# Fitting a nanobody to a DUF1735 domain-containing protein

The site on this DUF1735 domain-containing protein from Siphonobacter mixes aromatic and aliphatic side chains with polar groups and loop backbone. A binder has to cover the greasy parts without stranding hydrogen-bonding groups away from water. Ours is a 118-residue nanobody.

Target sequence: MKRLFLVLALLSAGIGFYSCTPEPHFDNVPVITFESISKNTKLDGFGNKTDSLVIAVKFQDGDGDLGVSSTLKEDSLLYKTTYNYQVRTFRQVKGAPVEISQTISNSGNFPRLRDDNKIGPIEGTLSRAILIYPGTVPKNDTLSFKIKIMDRARNVSNEISTTQVVVNQ

Starting nanobody: QVQLVEYGGGSVQAGGYLRLSCVASGSISSLLVAGWYRQAPGKERELVASITISGSTNYADSVKGRFTISRDNAKNTVYLQMNSLKPEDTAVYYCAAPPLSDPEKDYWGQGTQVTVSS

Modelled complex:
């Protein structure tokens, strides 16, 4: 009788070790890091030349509430009234970065990054293009960007800076 | 959701004029570039005119000198002034633009009918 109870206690302790495997632990406020910025000169659907600047950002978020759907009714208010990808644009002027205000904001929305309704940690890479058309900035200008993201609970991430990129348009 | 809505279609006699407008819902920043296409019955859809945010324009050869594309960024609107209309201009006219939120994908309006009778 006493020996059987001791064996069951040891098996329970062994099971406890298997269930203690840690999962990633992230803050519910999203955290981002800069990964890359790349330039690709291409034609749009109308045949206009444009520079496509693809910015890649690594993200971590503890509750996985990143992105908004253009088609889900529960996301409709956020989609219509906020940008979850927030961009500040800088030109190099006499060797110093100067923030520019453009008639076109480079901010926008990215879609939901989790396909299920589960709550829990998420990480990955978010890539988004910024298109620079001829005449929006001086030809051969040097640009850089600062990025923040916002989750659906309106928590805003830290701000990251990109490296510089030369736009030839 | 970004939506494009065309206005100003209708019926006119040859030599007449019409002004089409395309209103984008959302913000003015959703119109980096916009254009007009047309499709006549039994024909392929063709580009008529386009305009970039900086004001650079392109026209199909068949409409050069008769049609003028313009934009009003404050009204989030693109216009097509169609002068000296011909029966061969009869088509459904579509506005198209890539939205700022998804600049790699073009959005299309529902179309507006233009009919030019001889």

Numbering runs sequentially along each chain rather than following an antibody scheme. All structures here are modelled, and all binding effects are predicted from them, not measured. Each mutant is built on the incumbent, the best design so far, and compared with it. Mutations always refer to the nanobody.

## L100S

Leu100 in CDR3 only grazes the target's Ser105, Ser107 and Arg128. Following L100S, the nanobody is predicted to bind more strongly, and this mutant becomes the incumbent.

Ser100 packs against target Ile104 and hydrogen-bonds to the Ser105 backbone. Elsewhere, nanobody Tyr37 bonds to the backbone of target Gly45, and the backbone of nanobody Ser101 to target Arg128. A small hydroxyl-bearing residue probably suits this polar spot better than leucine.

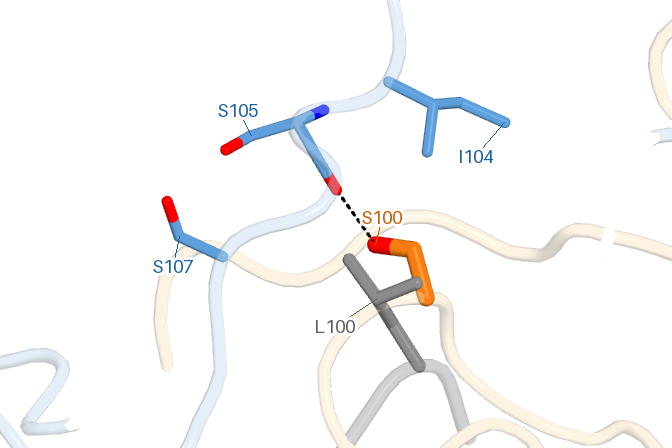
L100S beside target Ile104, Ser105 and Ser107, with the old side chain gray, the new one orange and target residues blue. Each close-up shows one of several predicted models, with close polar atoms joined by dashes; only those that persist from model to model count as bonds in the text.

## S54D

Ser54 in CDR2 hydrogen-bonds to the backbone of target Pro134 and rests against Gly135. In the S54D variant, the predicted interaction is greatly weakened, and no reliable pose emerges. Aspartate cannot donate a hydrogen bond as serine does, and its charge may be unwelcome near a backbone carbonyl.

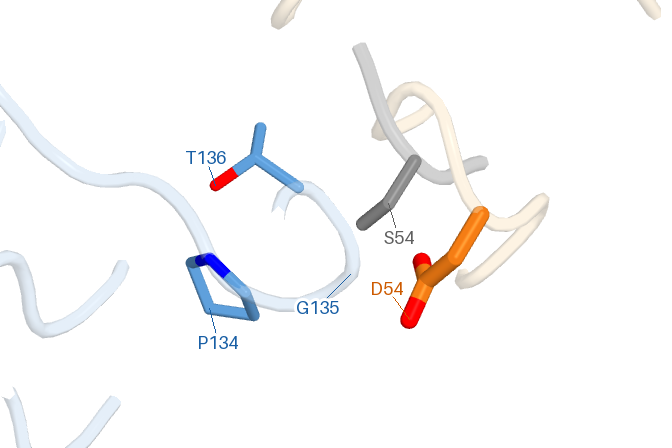
S54D beside target Pro134, Gly135 and Thr136.

## V33N and A34F

In CDR1, Val33 packs against target Phe46 and Tyr133, while Ala34 just brushes Phe46. Against the incumbent, this pair ranks far lower in the predictions and cannot be placed with confidence. A polar amide between aromatic rings or the bulk of phenylalanine could be responsible.

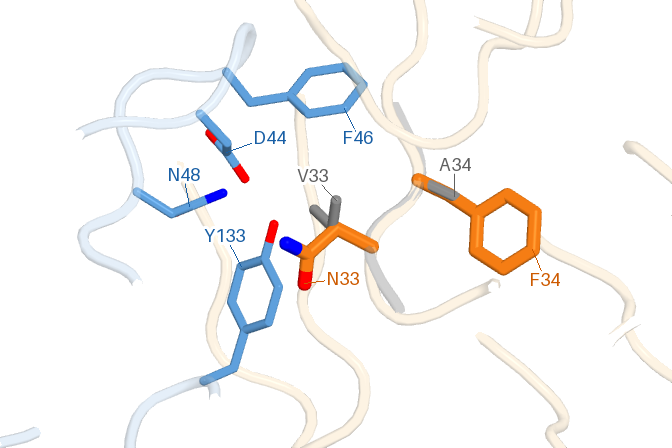
V33N and A34F laid onto the incumbent's pose, near target Phe46 and Tyr133.

## L32V and S100T

Leu32 in CDR1 contacts target Ile104, Leu131 and Tyr133, and Ser100 meets Ile104 and the Ser105 backbone. The nanobody bearing L32V and S100T is predicted to fall far behind, with its pose uncertain. Valine may be too short to span that hydrophobic patch, or threonine's methyl may crowd the backbone bond.

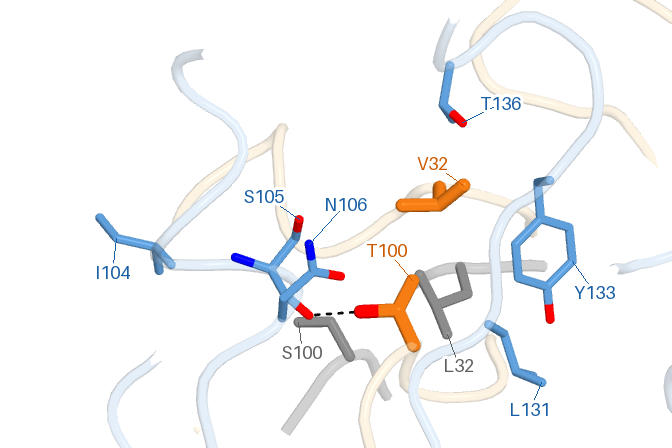
L32V and S100T near target Ile104, Ser105, Leu131 and Tyr133.

## V33Y

Here Val33, lying against target Phe46 and Tyr133, changes alone. Our model suggests that V33Y severely hinders recognition, and it finds no dependable arrangement. Aromatic rings can stack well, but there is probably no room for another here.

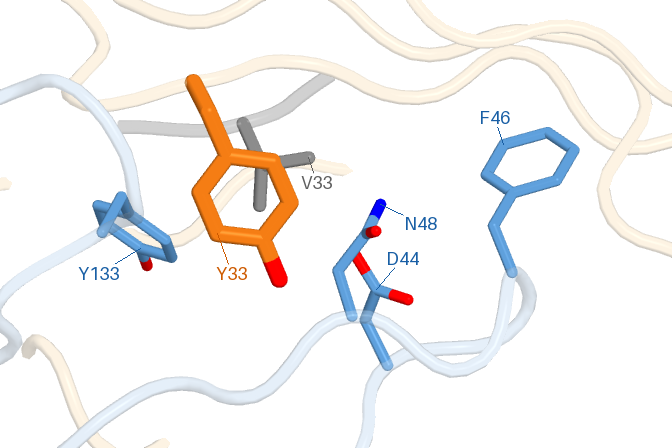
V33Y near target Phe46, Asn48 and Tyr133.

## L31N and G35I

In CDR1, Leu31 lightly touches target Ile104, and Gly35 skims Phe46. With L31N and G35I, predicted binding is much weaker and the pose is unresolved. Such faint contacts explain little, although a branched side chain may not fit where glycine had none.

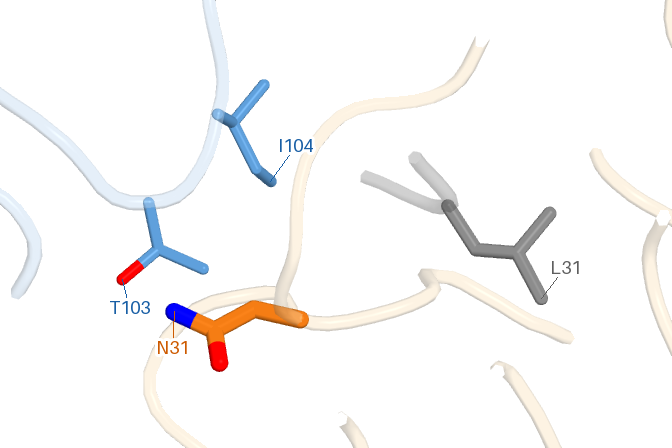
L31N laid onto the incumbent's pose, beside target Thr103 and Ile104.

## T52I and P98L

Thr52 in CDR2 packs against target Asn48 and Tyr133, while Pro98 in CDR3 hardly reaches Phe46. In the T52I/P98L variant, the computed interaction is strengthened, and both mutations carry forward.

Ile52 keeps the same partners, and Leu98 packs against target Asp44 and Phe46, although nanobody Asn58 loses its hydrogen bond to target Asn48. More hydrocarbon beside the two rings plausibly helps, but neither mutation can be credited alone.

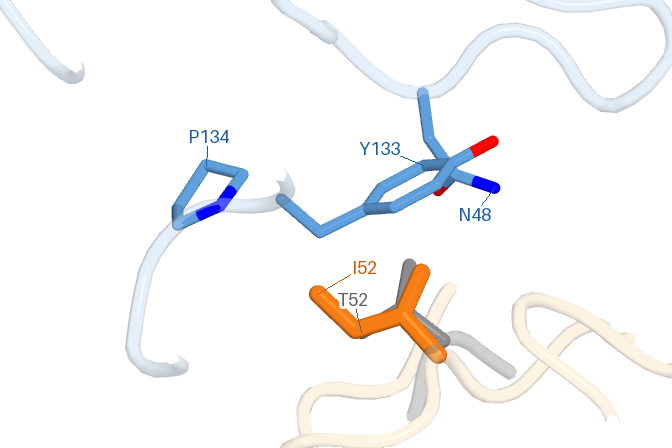
T52I beside target Asn48, Tyr133 and Pro134.

## G26R and V33I

Gly26 in CDR1 has only marginal contact with target Lys80, whereas Val33 sits against Phe46 and Tyr133. This pair's predicted standing is far below the incumbent's, with no trustworthy pose. Even one extra carbon may overfill position 33, or arginine may repel Lys80 or distort the loop.

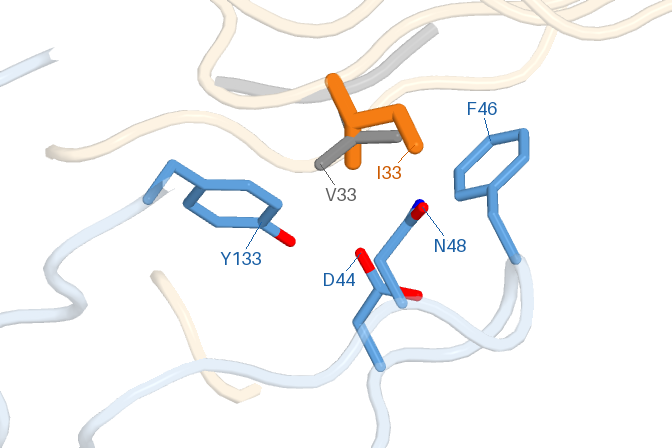
V33I near target Phe46 and Tyr133.

## V33Y and S101R

Val33 still contacts the target's two rings. Ser101 in CDR3 packs against target Tyr83 and bonds through its backbone to Arg128. The nanobody bearing V33Y and S101R fares far worse in the predictions and lacks a settled pose. V33Y alone did likewise on an earlier incumbent, so we learn little about arginine here.

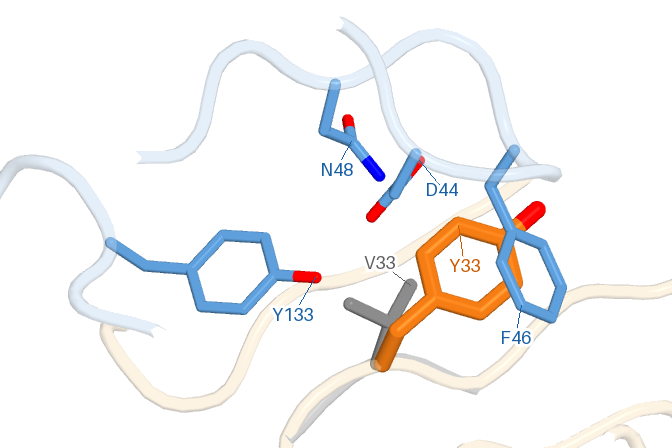
V33Y laid onto the incumbent's pose, near target Phe46 and Tyr133.

## G35Y and P103R

Gly35 grazes target Phe46, and Pro103 in CDR3 rests on Leu131. Our model suggests that G35Y with P103R badly impairs recognition, leaving the pose in doubt. Tyrosine may crowd position 35, while arginine would trade a rigid nonpolar contact for a flexible charge near target Arg128.

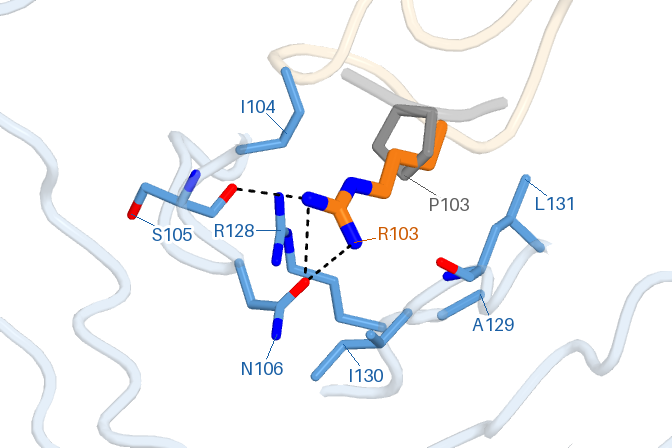
P103R near target Arg128, Ala129 and Leu131.

## V33W

Tryptophan replaces Val33, the neighbor of target Phe46 and Tyr133. Following V33W, binding is expected to be much weaker, and no convincing complex forms. As with tyrosine, the likeliest cause is too much bulk for a snug space.

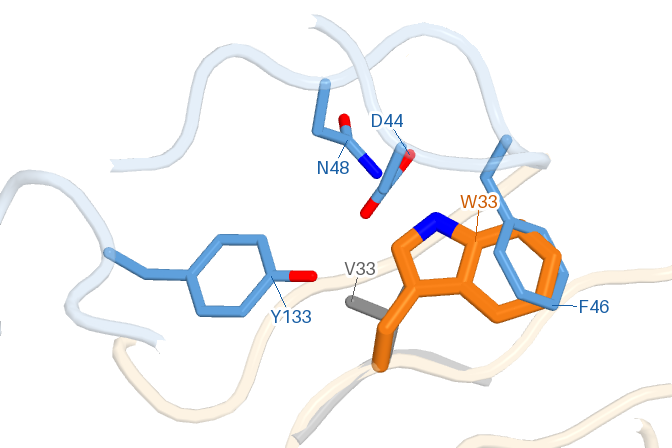
V33W laid onto the incumbent's pose, near target Phe46 and Tyr133.

## I52T and S100L

These mutations restore two starting residues. Ile52 packs against target Asn48 and Tyr133, and Ser100 bonds to the Ser105 backbone. In this variant, the modelled interaction is sharply weakened and the pose becomes unreliable. Losing serine's hydroxyl fits the earlier L100S result, although position 52 may contribute too.

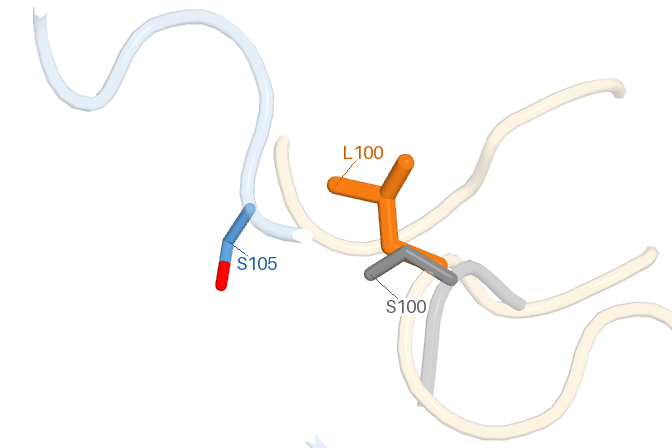
S100L beside target Ser105.

## S29V and G35A

Ser29 in CDR1 brushes target Tyr83, and Gly35 brushes Phe46. In the predictions, S29V with G35A roughly matches the incumbent, which stays.

Val29 remains peripheral. Nanobody Ala35 and Asp106 now pack against target Phe46, but Ser50 loses that contact and Tyr37 its bond to target Gly45. Gains and losses may cancel, and position 35 apparently has room for a methyl.

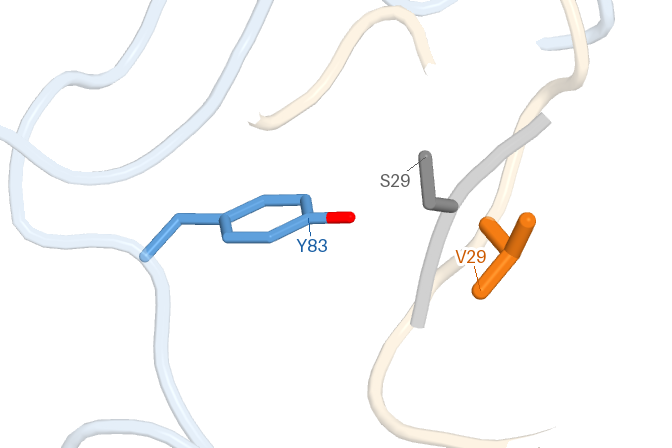
S29V beside target Tyr83.

## S50H and I52V

In CDR2, Ser50 packs against target Phe46, and Ile52 against Asn48 and Tyr133. The nanobody bearing S50H and I52V is predicted to underperform the incumbent.

His50 keeps the Phe46 contact and hydrogen-bonds to Asn48, while Val52 retains only Tyr133. Nanobody Tyr37 and Ser54 lose their bonds to the target backbone. The larger histidine may shift the interface, or valine may underfill it.

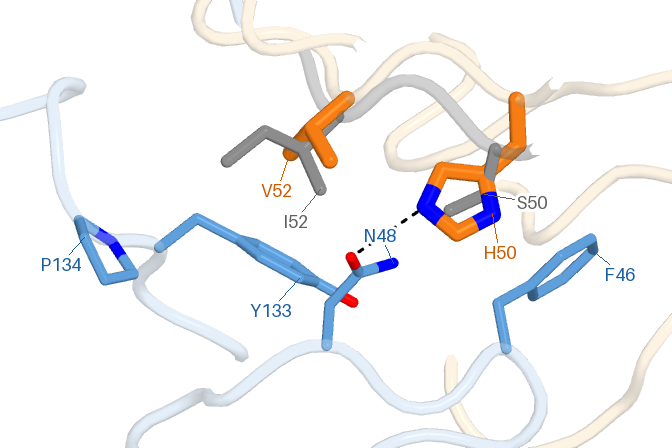
S50H and I52V near target Phe46, Asn48 and Tyr133.

## A97G and Y107F

In CDR3, Ala97 scarcely touches target Phe46, and Tyr107 scarcely touches Tyr79. Our model suggests that A97G with Y107F leaves recognition about the same, and the incumbent stays. Gly97 remains marginal and Phe107 makes no consistent contact, so the removed methyl and hydroxyl probably contribute little.

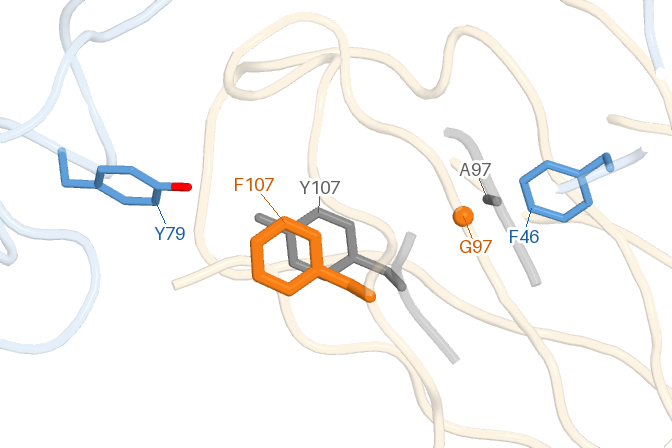
A97G and Y107F with target Phe46 and Tyr79.

## A34M and D102N

Ala34 skims target Phe46, and Asp102 in CDR3 skims Arg128. Following A34M and D102N, the nanobody is predicted to bind more strongly, and this mutant takes over as incumbent.

Met34 still only grazes Phe46, and Asn102 lightly touches Tyr79 and Arg128. Nanobody Asn58 gains a hydrogen bond to the Phe46 backbone. The mutated residues' own contacts do not explain the gain, which may reflect a change in loop seating.

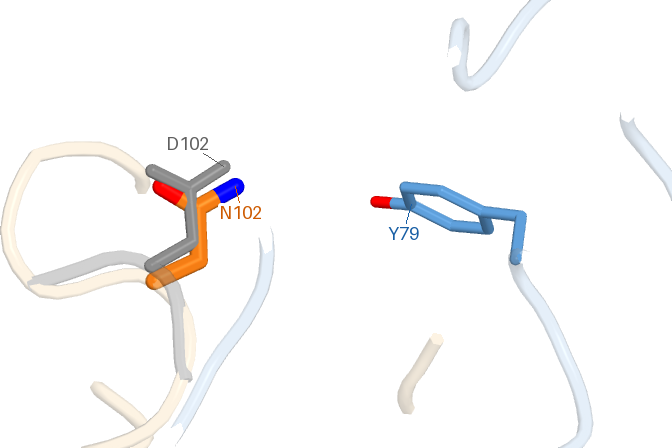
D102N beside target Tyr79.

## S50R

Ser50 now packs against target Phe46 and hydrogen-bonds to Asn48. In the S50R variant, the predicted interaction is greatly weakened, so the incumbent stays.

Arg50 keeps the Phe46 contact and forms a salt bridge with target Asp44. However, nanobody Tyr37 loses its bond to target Gly45, Ile52 leaves Asn48, and Ile53 leaves Ile104. The long side chain seems to displace more than its salt bridge repays.

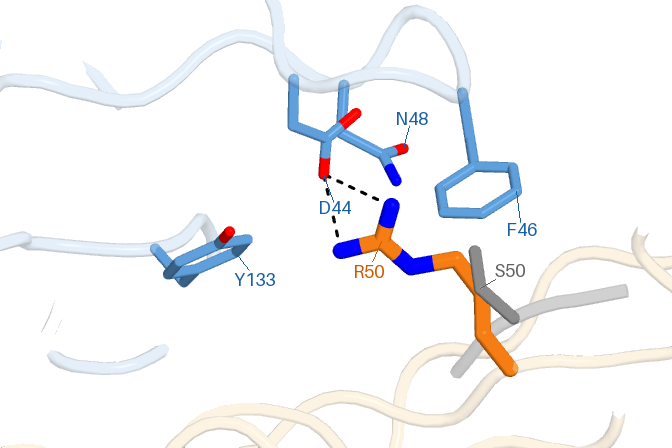
S50R near target Asp44, Phe46 and Asn48.

## The resulting design

The best design carries A34M, T52I, P98L, L100S and D102N. It is predicted to bind far better than the starting nanobody, with moderate confidence in the modelled interface.

Final sequence: QVQLVEYGGGSVQAGGYLRLSCVASGSISSLLVMGWYRQAPGKERELVASIIISGSTNYADSVKGRFTISRDNAKNTVYLQMNSLKPEDTAVYYCAALPSSNPEKDYWGQGTQVTVSS

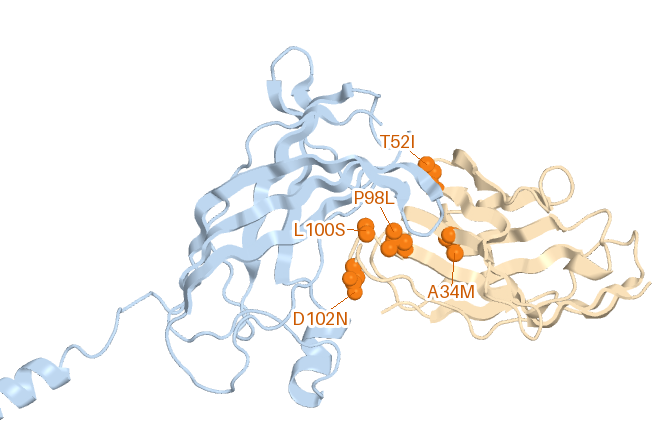
The whole final complex, with the target pale blue, the nanobody pale orange and side chains that differ from the start as orange spheres.

## What this target wants from a binder

The predictions favor close packing around target Phe46 and Tyr133. Nanobody Val33 touches both, Tyr37, Leu47 and Ser50 help surround Phe46, and Leu32 spans target Ile104, Leu131 and Tyr133. Keep valine at 33, since every mutant replacing it fares far worse. Aliphatic residues also appear suitable at 32, 52 and 53, although the evidence for Leu32 and Ile52 comes from paired mutations, and for Ile53 only from its contacts.

The modelled interface also favors small serines at 54 and 100, bonding to the backbone of target Pro134 and Ser105. Nanobody Tyr37 and Asn58 add bonds to the backbone of target Gly45 and Phe46.

The predictions argue against aromatic bulk at 33, aspartate at 54, leucine at 100, large side chains at 50 and, less certainly, anything much bigger than alanine at 35. At this site, a new polar contact seems worthwhile only if the surrounding fit survives.